The binder covers a surface of a YbaK/aminoacyl-tRNA synthetase-associated domain-containing protein where strands, short helices and loops meet, and where nonpolar side chains lie among charged ones. All structures here are computed, and every change in binding is a model's prediction rather than an observation.

Target sequence: MDIYSFLAQHSIDYERHDHPAVFTCEQAEQLVPPMAAARTKNLFLRDRKGLRHFLVVVGYEKSVDLKRLTPLLQADKLSLGTPERMLEFLGVEPGSVTILGLAHDTQGKVEVAFDQPIATAASLRCHPLINTATLAISSESIRRFLGVTGHALKVLDVPGR

Starting binder sequence: MKYKTVYMELKISGKDPEEVQMKIMYELYQFSKEEGINVSALEDPLDKFIMSEDGEDVDEDSIEVKPDEDDEDTKIYKFKLEVEEQ

Structure prediction before any mutation:
């Protein structure tokens, strides 16, 4: 899938910042230029039975308490989704989980939740499914994106450790 | 189908179990790409590791966990992967 064609087709605006290839968080801090957009951590999760999948987006520095998050999503037990599931549901690889992967979930199977600070940020940093660019996307445009992809947005006070 | 055994050793540190799991997933996935191993070979070992919450009570034939003598926040993870031969 060409994510840029998808964004253009649906009139979703963004600011693109190109940089050398980034493979680690340490490289991202060194190689990605400073941006006003909020840094995010994207967790792809599943329930115990592997029947429900979630994309939970929090601030970069937050350590999420999955046990305390579980009841807020009305789930049984939350665990990280494996690489095969990341590819299947979001078309993303480990280390590249992004909100923009939801364009791959054409049947709306992934449930989406933002931590409160992410939901109120002016703009968010998103990777465009490649490691040589970072996009700054306004929260208005993110909500438009989720509307286009058919994903309802749940806003939570995501518990930290 | 014929399988071969591949071993992978990782030194991983993290501030919580999820960070450790994410780093392990990343490293095993990169290894699979480098070696031409199908991602499906990672599913069972990772499911077992993730469900054990830090490698405790895992199948000792597939995953071994040891503390690192030089850094109390680091553990050494040894994974046994059953890889389909072509």
């Amino acid at each position: 899938m060409d994510i840029y064609s998808f964004l253009a087709q649906h009139s979703i605006d963004y600011e693109r910042h190109d940089h050398p290839a980034v493979f680690t968080c340490e490289q991202a801090e060194q190689l990605v230029p400073p941006m006003a957009a909020a840094r995010t951590k994207n967790l792809f999760l599943r329930d115990r039975k592997g029947l429900r999948h979630f994309l939970v987006v929090v601030g970069y520095e937050k350590s999420v308490d999955l046990k305390r998050l579980t009841p807020l999503l009305q789930a049984d037990k939350l665990s990280l989704g494996t690489p095969e599931r990341m590819l299947e549901f979001l078309g993303v690889e480990p280390g590249s989980v992004t909100i923009l992967g939801l364009a791959h979930d054409t049947q709306g199977k992934v449930e989406v939740a933002f931590d409160q600070p992410i939901a109120t940020a002016a703009s968010l940093r998103c990777h465009p499914l490649i490691n040589t660019a970072t996009l700054a996307i306004s929260s208005e445009s993110i909500r438009r994106f989720l509307g286009v992809t058919g994903h309802a947005l749940k806003v939570l006070d995501v518990p930290g450790r | 189908m014929k399988y071969k055994t591949v071993y992978m050793e990782l030194k991983i540190s993290g501030k919580d179990p999820e960070e450790v799991q994410m780093k392990i997933m990343y490293e095993l996935y990169q290894f699979s790409k480098e070696e031409g191993i199908n991602v499906s070979a990672l599913e069972d070992p990772l499911d077992k590791f993730i469900m054990s919450e830090d490698g405790e009570d895992v199948d000792e034939d597939s995953i071994e966990v040891k503390p690192d003598e030089d850094d109390e926040d680091t553990k050494i993870y040894k994974f046994k992967l059953e890889v389909e031969e072509q």

The binder meets the target mainly through two helices. Each variant carries substitutions in the binder and is compared with the reference, the best design so far, which at first is the starting sequence.

What does Glu18Asp+Glu43Arg do, with a substitution in each helix?

Result: Predicted affinity decreases. Glu18 forms a salt bridge with target Arg161, which the shorter aspartate only grazes. Arg43 pairs with target Glu84, but gives up the glutamate's hydrogen bond to Thr82 and salt bridge to Arg85. Either substitution could be responsible.

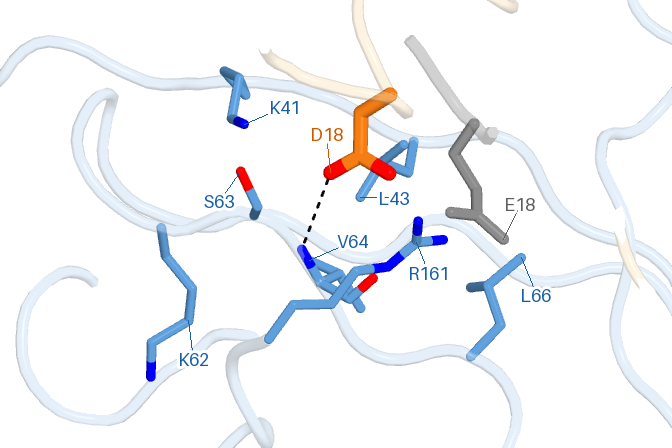
Glu18Asp is shown near target Lys41, Leu43, Val64 and Arg161, with the old side chain gray, the new one orange and target residues blue. Throughout, dashed lines are the polar contacts of just the one model drawn; some don't hold up in repeat predictions, and the text doesn't count them.

How does Asp57Glu, in a loop, fare?

Result: Predicted affinity rises, and this variant becomes the reference. Neither side chain has a lasting contact with the target, so local contacts do not explain the gain. Elsewhere, binder Glu18 gains a hydrogen bond to target Ser63 and binder Met22 settles against Phe23 and Gly95, while a few other contacts lapse.

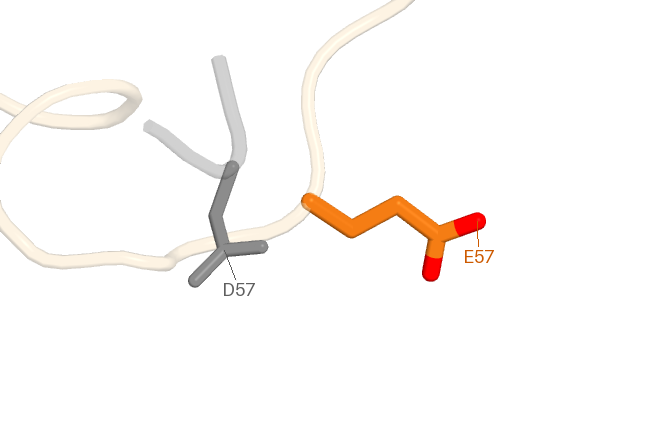
Asp57Glu is shown with the old binder overlaid on the new pose and no target residue near enough to draw.

What happens when Lys15Glu reverses a charge in the loop before the first helix?

Result: The substitution is expected to hurt badly. Lys15 rests against target Tyr60, whereas glutamate finds no regular partner, and the contacts just gained by binder Glu18 and Met22 disappear. Another negative charge beside binder Asp16, Glu18 and Glu19 may unsettle this region.

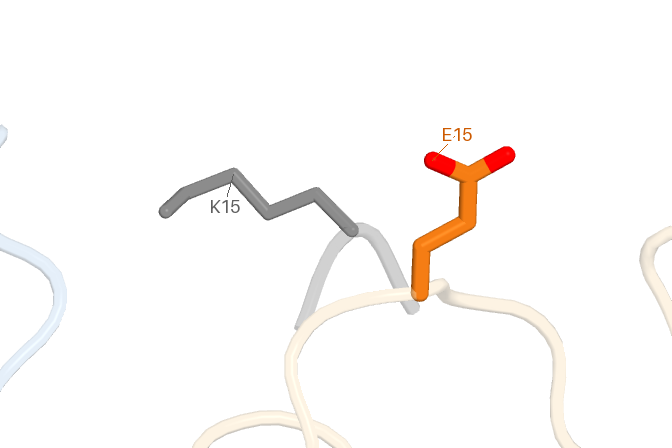
Lys15Glu is shown with the old binder overlaid on the new pose and no target residue within drawing range.

What about Pro17Glu+Glu56Gln?

Result: Predicted affinity falls steeply. Early in the first helix, Glu17 forms a salt bridge with target Arg161, against which the proline packs. In the loop, neutral Gln56 loses the salt bridges to target Arg48 and Lys77. Losing these or the proline's rigidity could outweigh the new pair, but the effects cannot be separated.

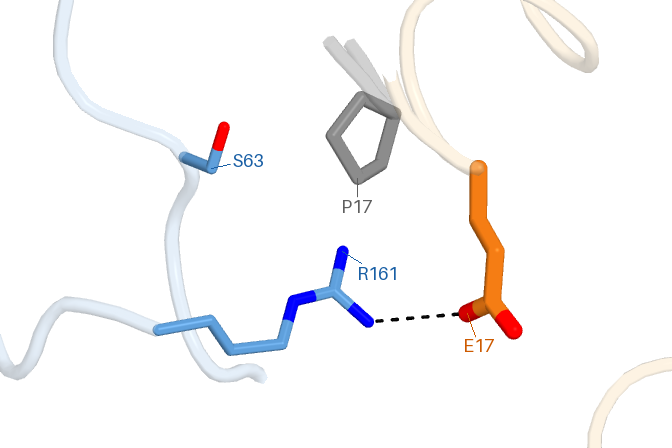
Pro17Glu is shown with target Ser63 and Arg161.

How does Tyr26Trp, a larger ring in the first helix, compare?

Result: The substitution is predicted to be tolerated, with about the same affinity, and the reference stays. Tryptophan keeps the tyrosine's contact with target Phe23 and also reaches Pro94, while binder Glu18 loses its hydrogen bond to Ser63. The site appears to have room for either ring.

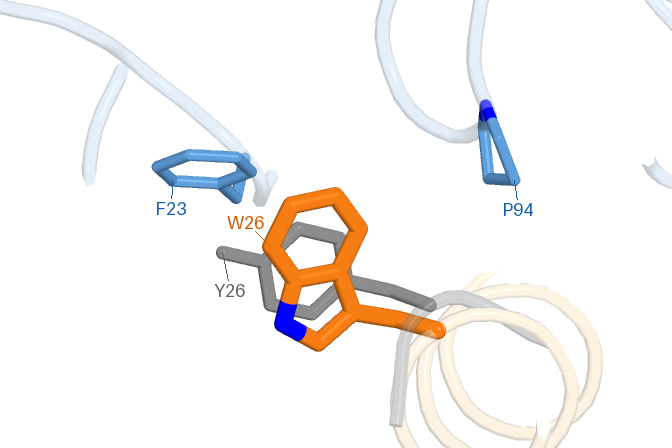
Tyr26Trp is shown with target Phe23 and Pro94.

What follows from Asp54Gly in the second helix?

Result: The calculation strongly disfavors it. Asp54 lies against target Lys67 and makes a backbone hydrogen bond to it, while Gly54 merely brushes Arg161. Glycine still has the backbone groups, so the missing side chain or added flexibility probably lets this segment shift.

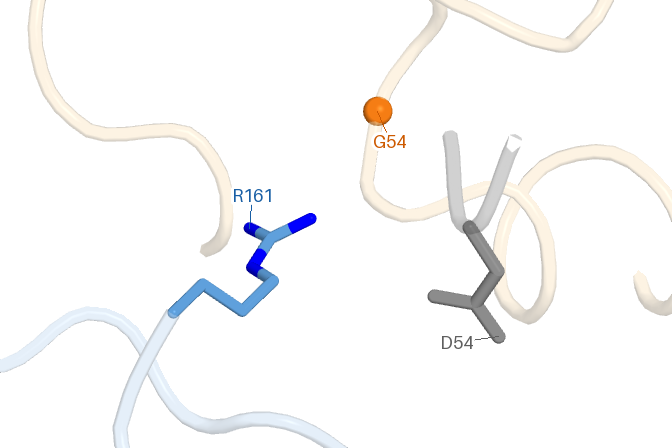
Asp54Gly is shown with target Arg161, the old binder overlaid on the new pose.

What if Glu43Gln removes a charge from the second helix while keeping the shape?

Result: Predicted affinity decreases sharply. In the reference, Glu43 forms salt bridges with target Arg46 and Arg85. Glutamine still touches Thr82 and hydrogen-bonds to it, but holds neither arginine. Negative charge seems to matter here, which also fits the earlier variant containing Glu43Arg.

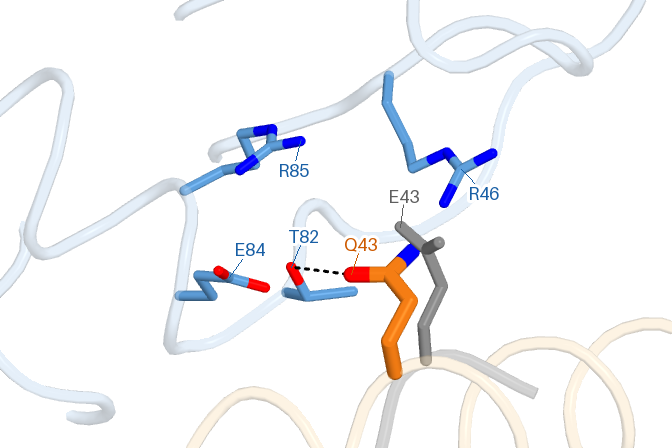
Glu43Gln is shown among target Arg46, Thr82, Glu84 and Arg85.

How does Val20Met+Val39Leu, enlarging a nonpolar residue in each helix, perform?

Result: The pair is predicted to be advantageous, and both substitutions enter the reference. Position 20 has no consistent target contact before or after, and Leu39 lies against target Glu84 as valine does. Binder Phe49 gains contact with target Leu80, although binder Glu43 loses its bridge to Arg46. Better packing or helix stability is plausible, but neither substitution can be credited alone.

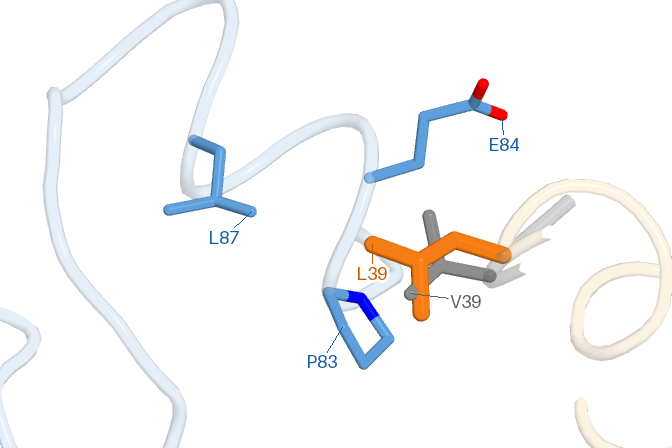
Val39Leu is shown with target Pro83, Glu84 and Leu87.

What is the effect of Ile50His in the second helix?

Result: It is predicted to be very damaging. Isoleucine nestles against target Leu66 and Leu80. Histidine keeps Leu80 but trades Leu66 for Ser79, and binder Glu18 loses its salt bridge to Lys41. A flat, polar ring probably suits the leucine patch less well than a branched hydrocarbon.

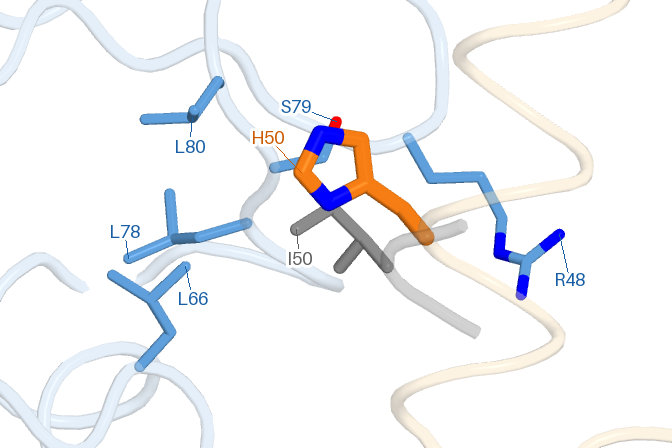
Ile50His is shown with target Leu66, Ser79 and Leu80.

How does Ser32Val+Asp47Glu turn out?

Result: Predicted affinity falls a long way. Position 32, in the first helix, stays out of regular contact. In the second helix, Asp47 makes a salt bridge to target Arg46 and a hydrogen bond to Ser79, whereas Glu47 scarcely reaches Arg46. That is the visible local loss, though the valine may contribute.

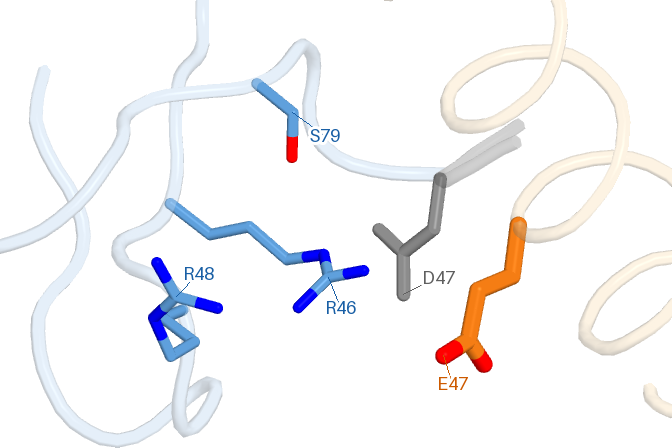
Asp47Glu is shown with target Arg46, Arg48 and Ser79.

What happens with Tyr29Phe+Ile50His?

Result: This pair is strongly disfavored by the calculation. In the first helix, Phe29 keeps the ring contacts with target Pro83, Glu93 and Pro94 but lacks the hydroxyl that hydrogen-bonds to Glu93. His50 again loses target Leu66. Since the histidine alone carries a large penalty, the hydroxyl's value remains uncertain.

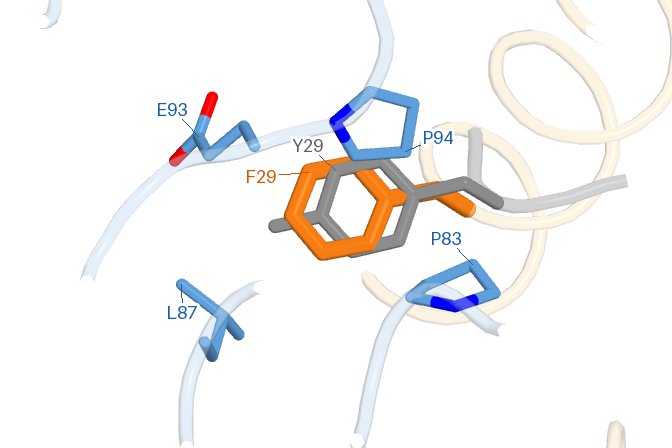
Tyr29Phe is shown with target Pro83, Leu87, Glu93 and Pro94.

What does Glu19Leu do in the first helix?

Result: It is expected to hurt. Glu19 touches target Thr24 and sits near the like charge of Glu26. Leucine removes that repulsion and lies against target Cys25 and Tyr60 instead, but binder Met22 loses Phe23 and Gly95. The new packing may draw the helix from a better position.

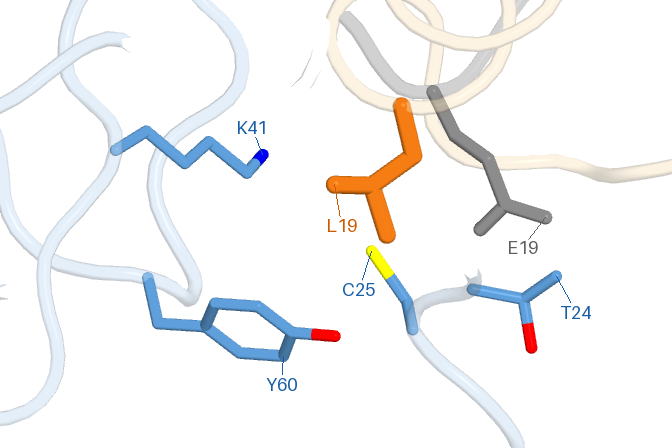
Glu19Leu is shown with target Thr24, Cys25, Lys41 and Tyr60.

And Glu18Ile, one position earlier?

Result: There is a large decrease in predicted affinity. Glu18 now forms a salt bridge with target Lys41 and hydrogen bonds with Ser63 and the backbone of Val64. Isoleucine packs against target Leu43, Val64 and Leu66 but cannot make those polar bonds. Together with the earlier Glu18Asp variant, this suggests a need for both charge and reach.

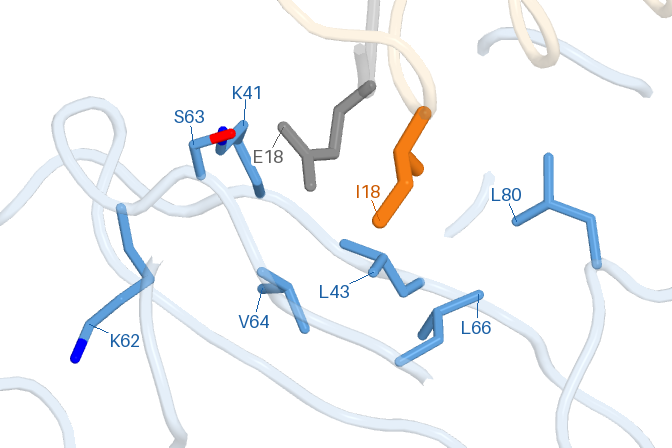
Glu18Ile is shown among target Lys41, Leu43, Ser63, Val64 and Leu66.

What comes of combining Asp47Glu+Ile50His?

Result: The combination is predicted to be highly damaging. Glu47 loses the bonds to target Arg46 and Ser79, and His50 leaves target Leu66. Binder Glu43 gains bonds to Arg46 and Thr82, apparently too little to offset losses on neighboring turns of the helix.

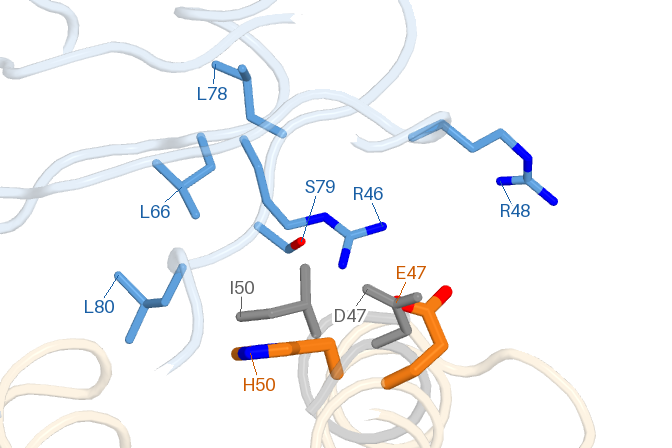
Asp47Glu+Ile50His is shown with target Arg46, Leu66, Ser79 and Leu80.

What does Asp47Glu do by itself?

Result: Predicted affinity falls sharply. Glutamate forms a salt bridge with target Arg85 in place of the aspartate's bonds to Arg46 and Ser79. The charge is unchanged, so the extra methylene group probably spoils the fit, consistent with both paired variants containing it.

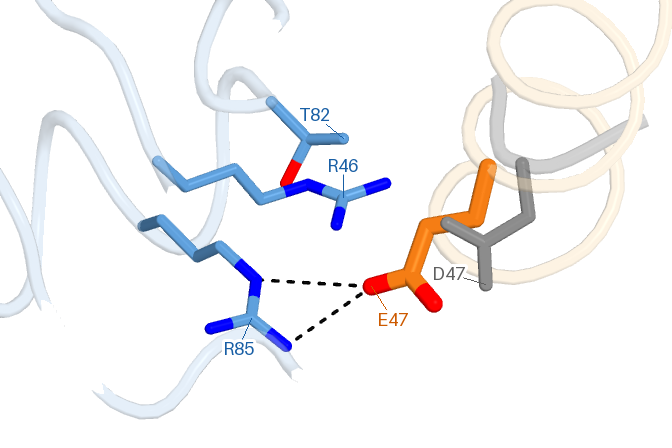
Asp47Glu is shown with target Arg46, Thr82 and Arg85, the old binder overlaid on the new pose.

The best design overall carries Val20Met+Val39Leu+Asp57Glu. It is predicted to bind far better than the starting sequence, with a confidently modelled interface.

Final binder sequence: MKYKTVYMELKISGKDPEEMQMKIMYELYQFSKEEGINLSALEDPLDKFIMSEDGEEVDEDSIEVKPDEDDEDTKIYKFKLEVEEQ

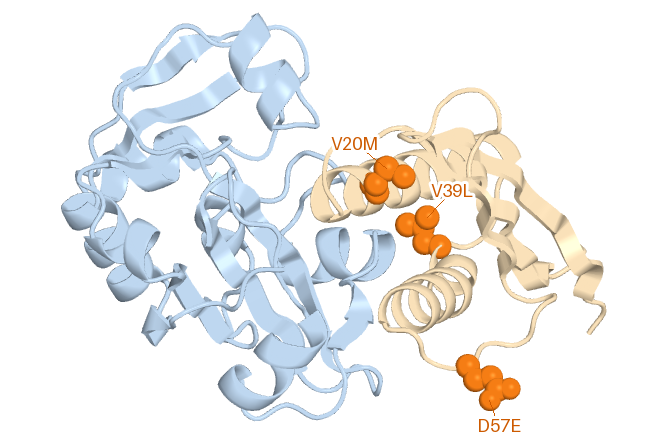
The final complex shows the target in pale blue, the binder in pale orange and the side chains that differ from the start as orange spheres.

What does this target want from a binder?

The predictions favor precisely placed acidic side chains around a nonpolar center. Binder Glu18 engages target Lys41, Ser63 and Val64, Glu43 pairs with Arg85, and the shorter Asp47 fits Arg46 and Ser79. Binder Asp54 rests on target Lys67, and Glu56 pairs with Arg48 and Lys77, though it is tested only in combination.

In the center, the calculation favors a branched nonpolar residue at binder position 50, against target Leu66 and Leu80. Binder Met22, Met25 and Tyr29 cover the surface around target Phe23, Pro83 and Pro94, and position 26 accepts tyrosine or tryptophan. Met20 with Leu39, and Glu57, are favored for reasons the contacts leave unclear.

The predictions argue against neutralizing binder Glu18 or Glu43, lengthening Asp47, reversing the charge of Lys15, and placing leucine at 19, histidine at 50 or glycine at 54.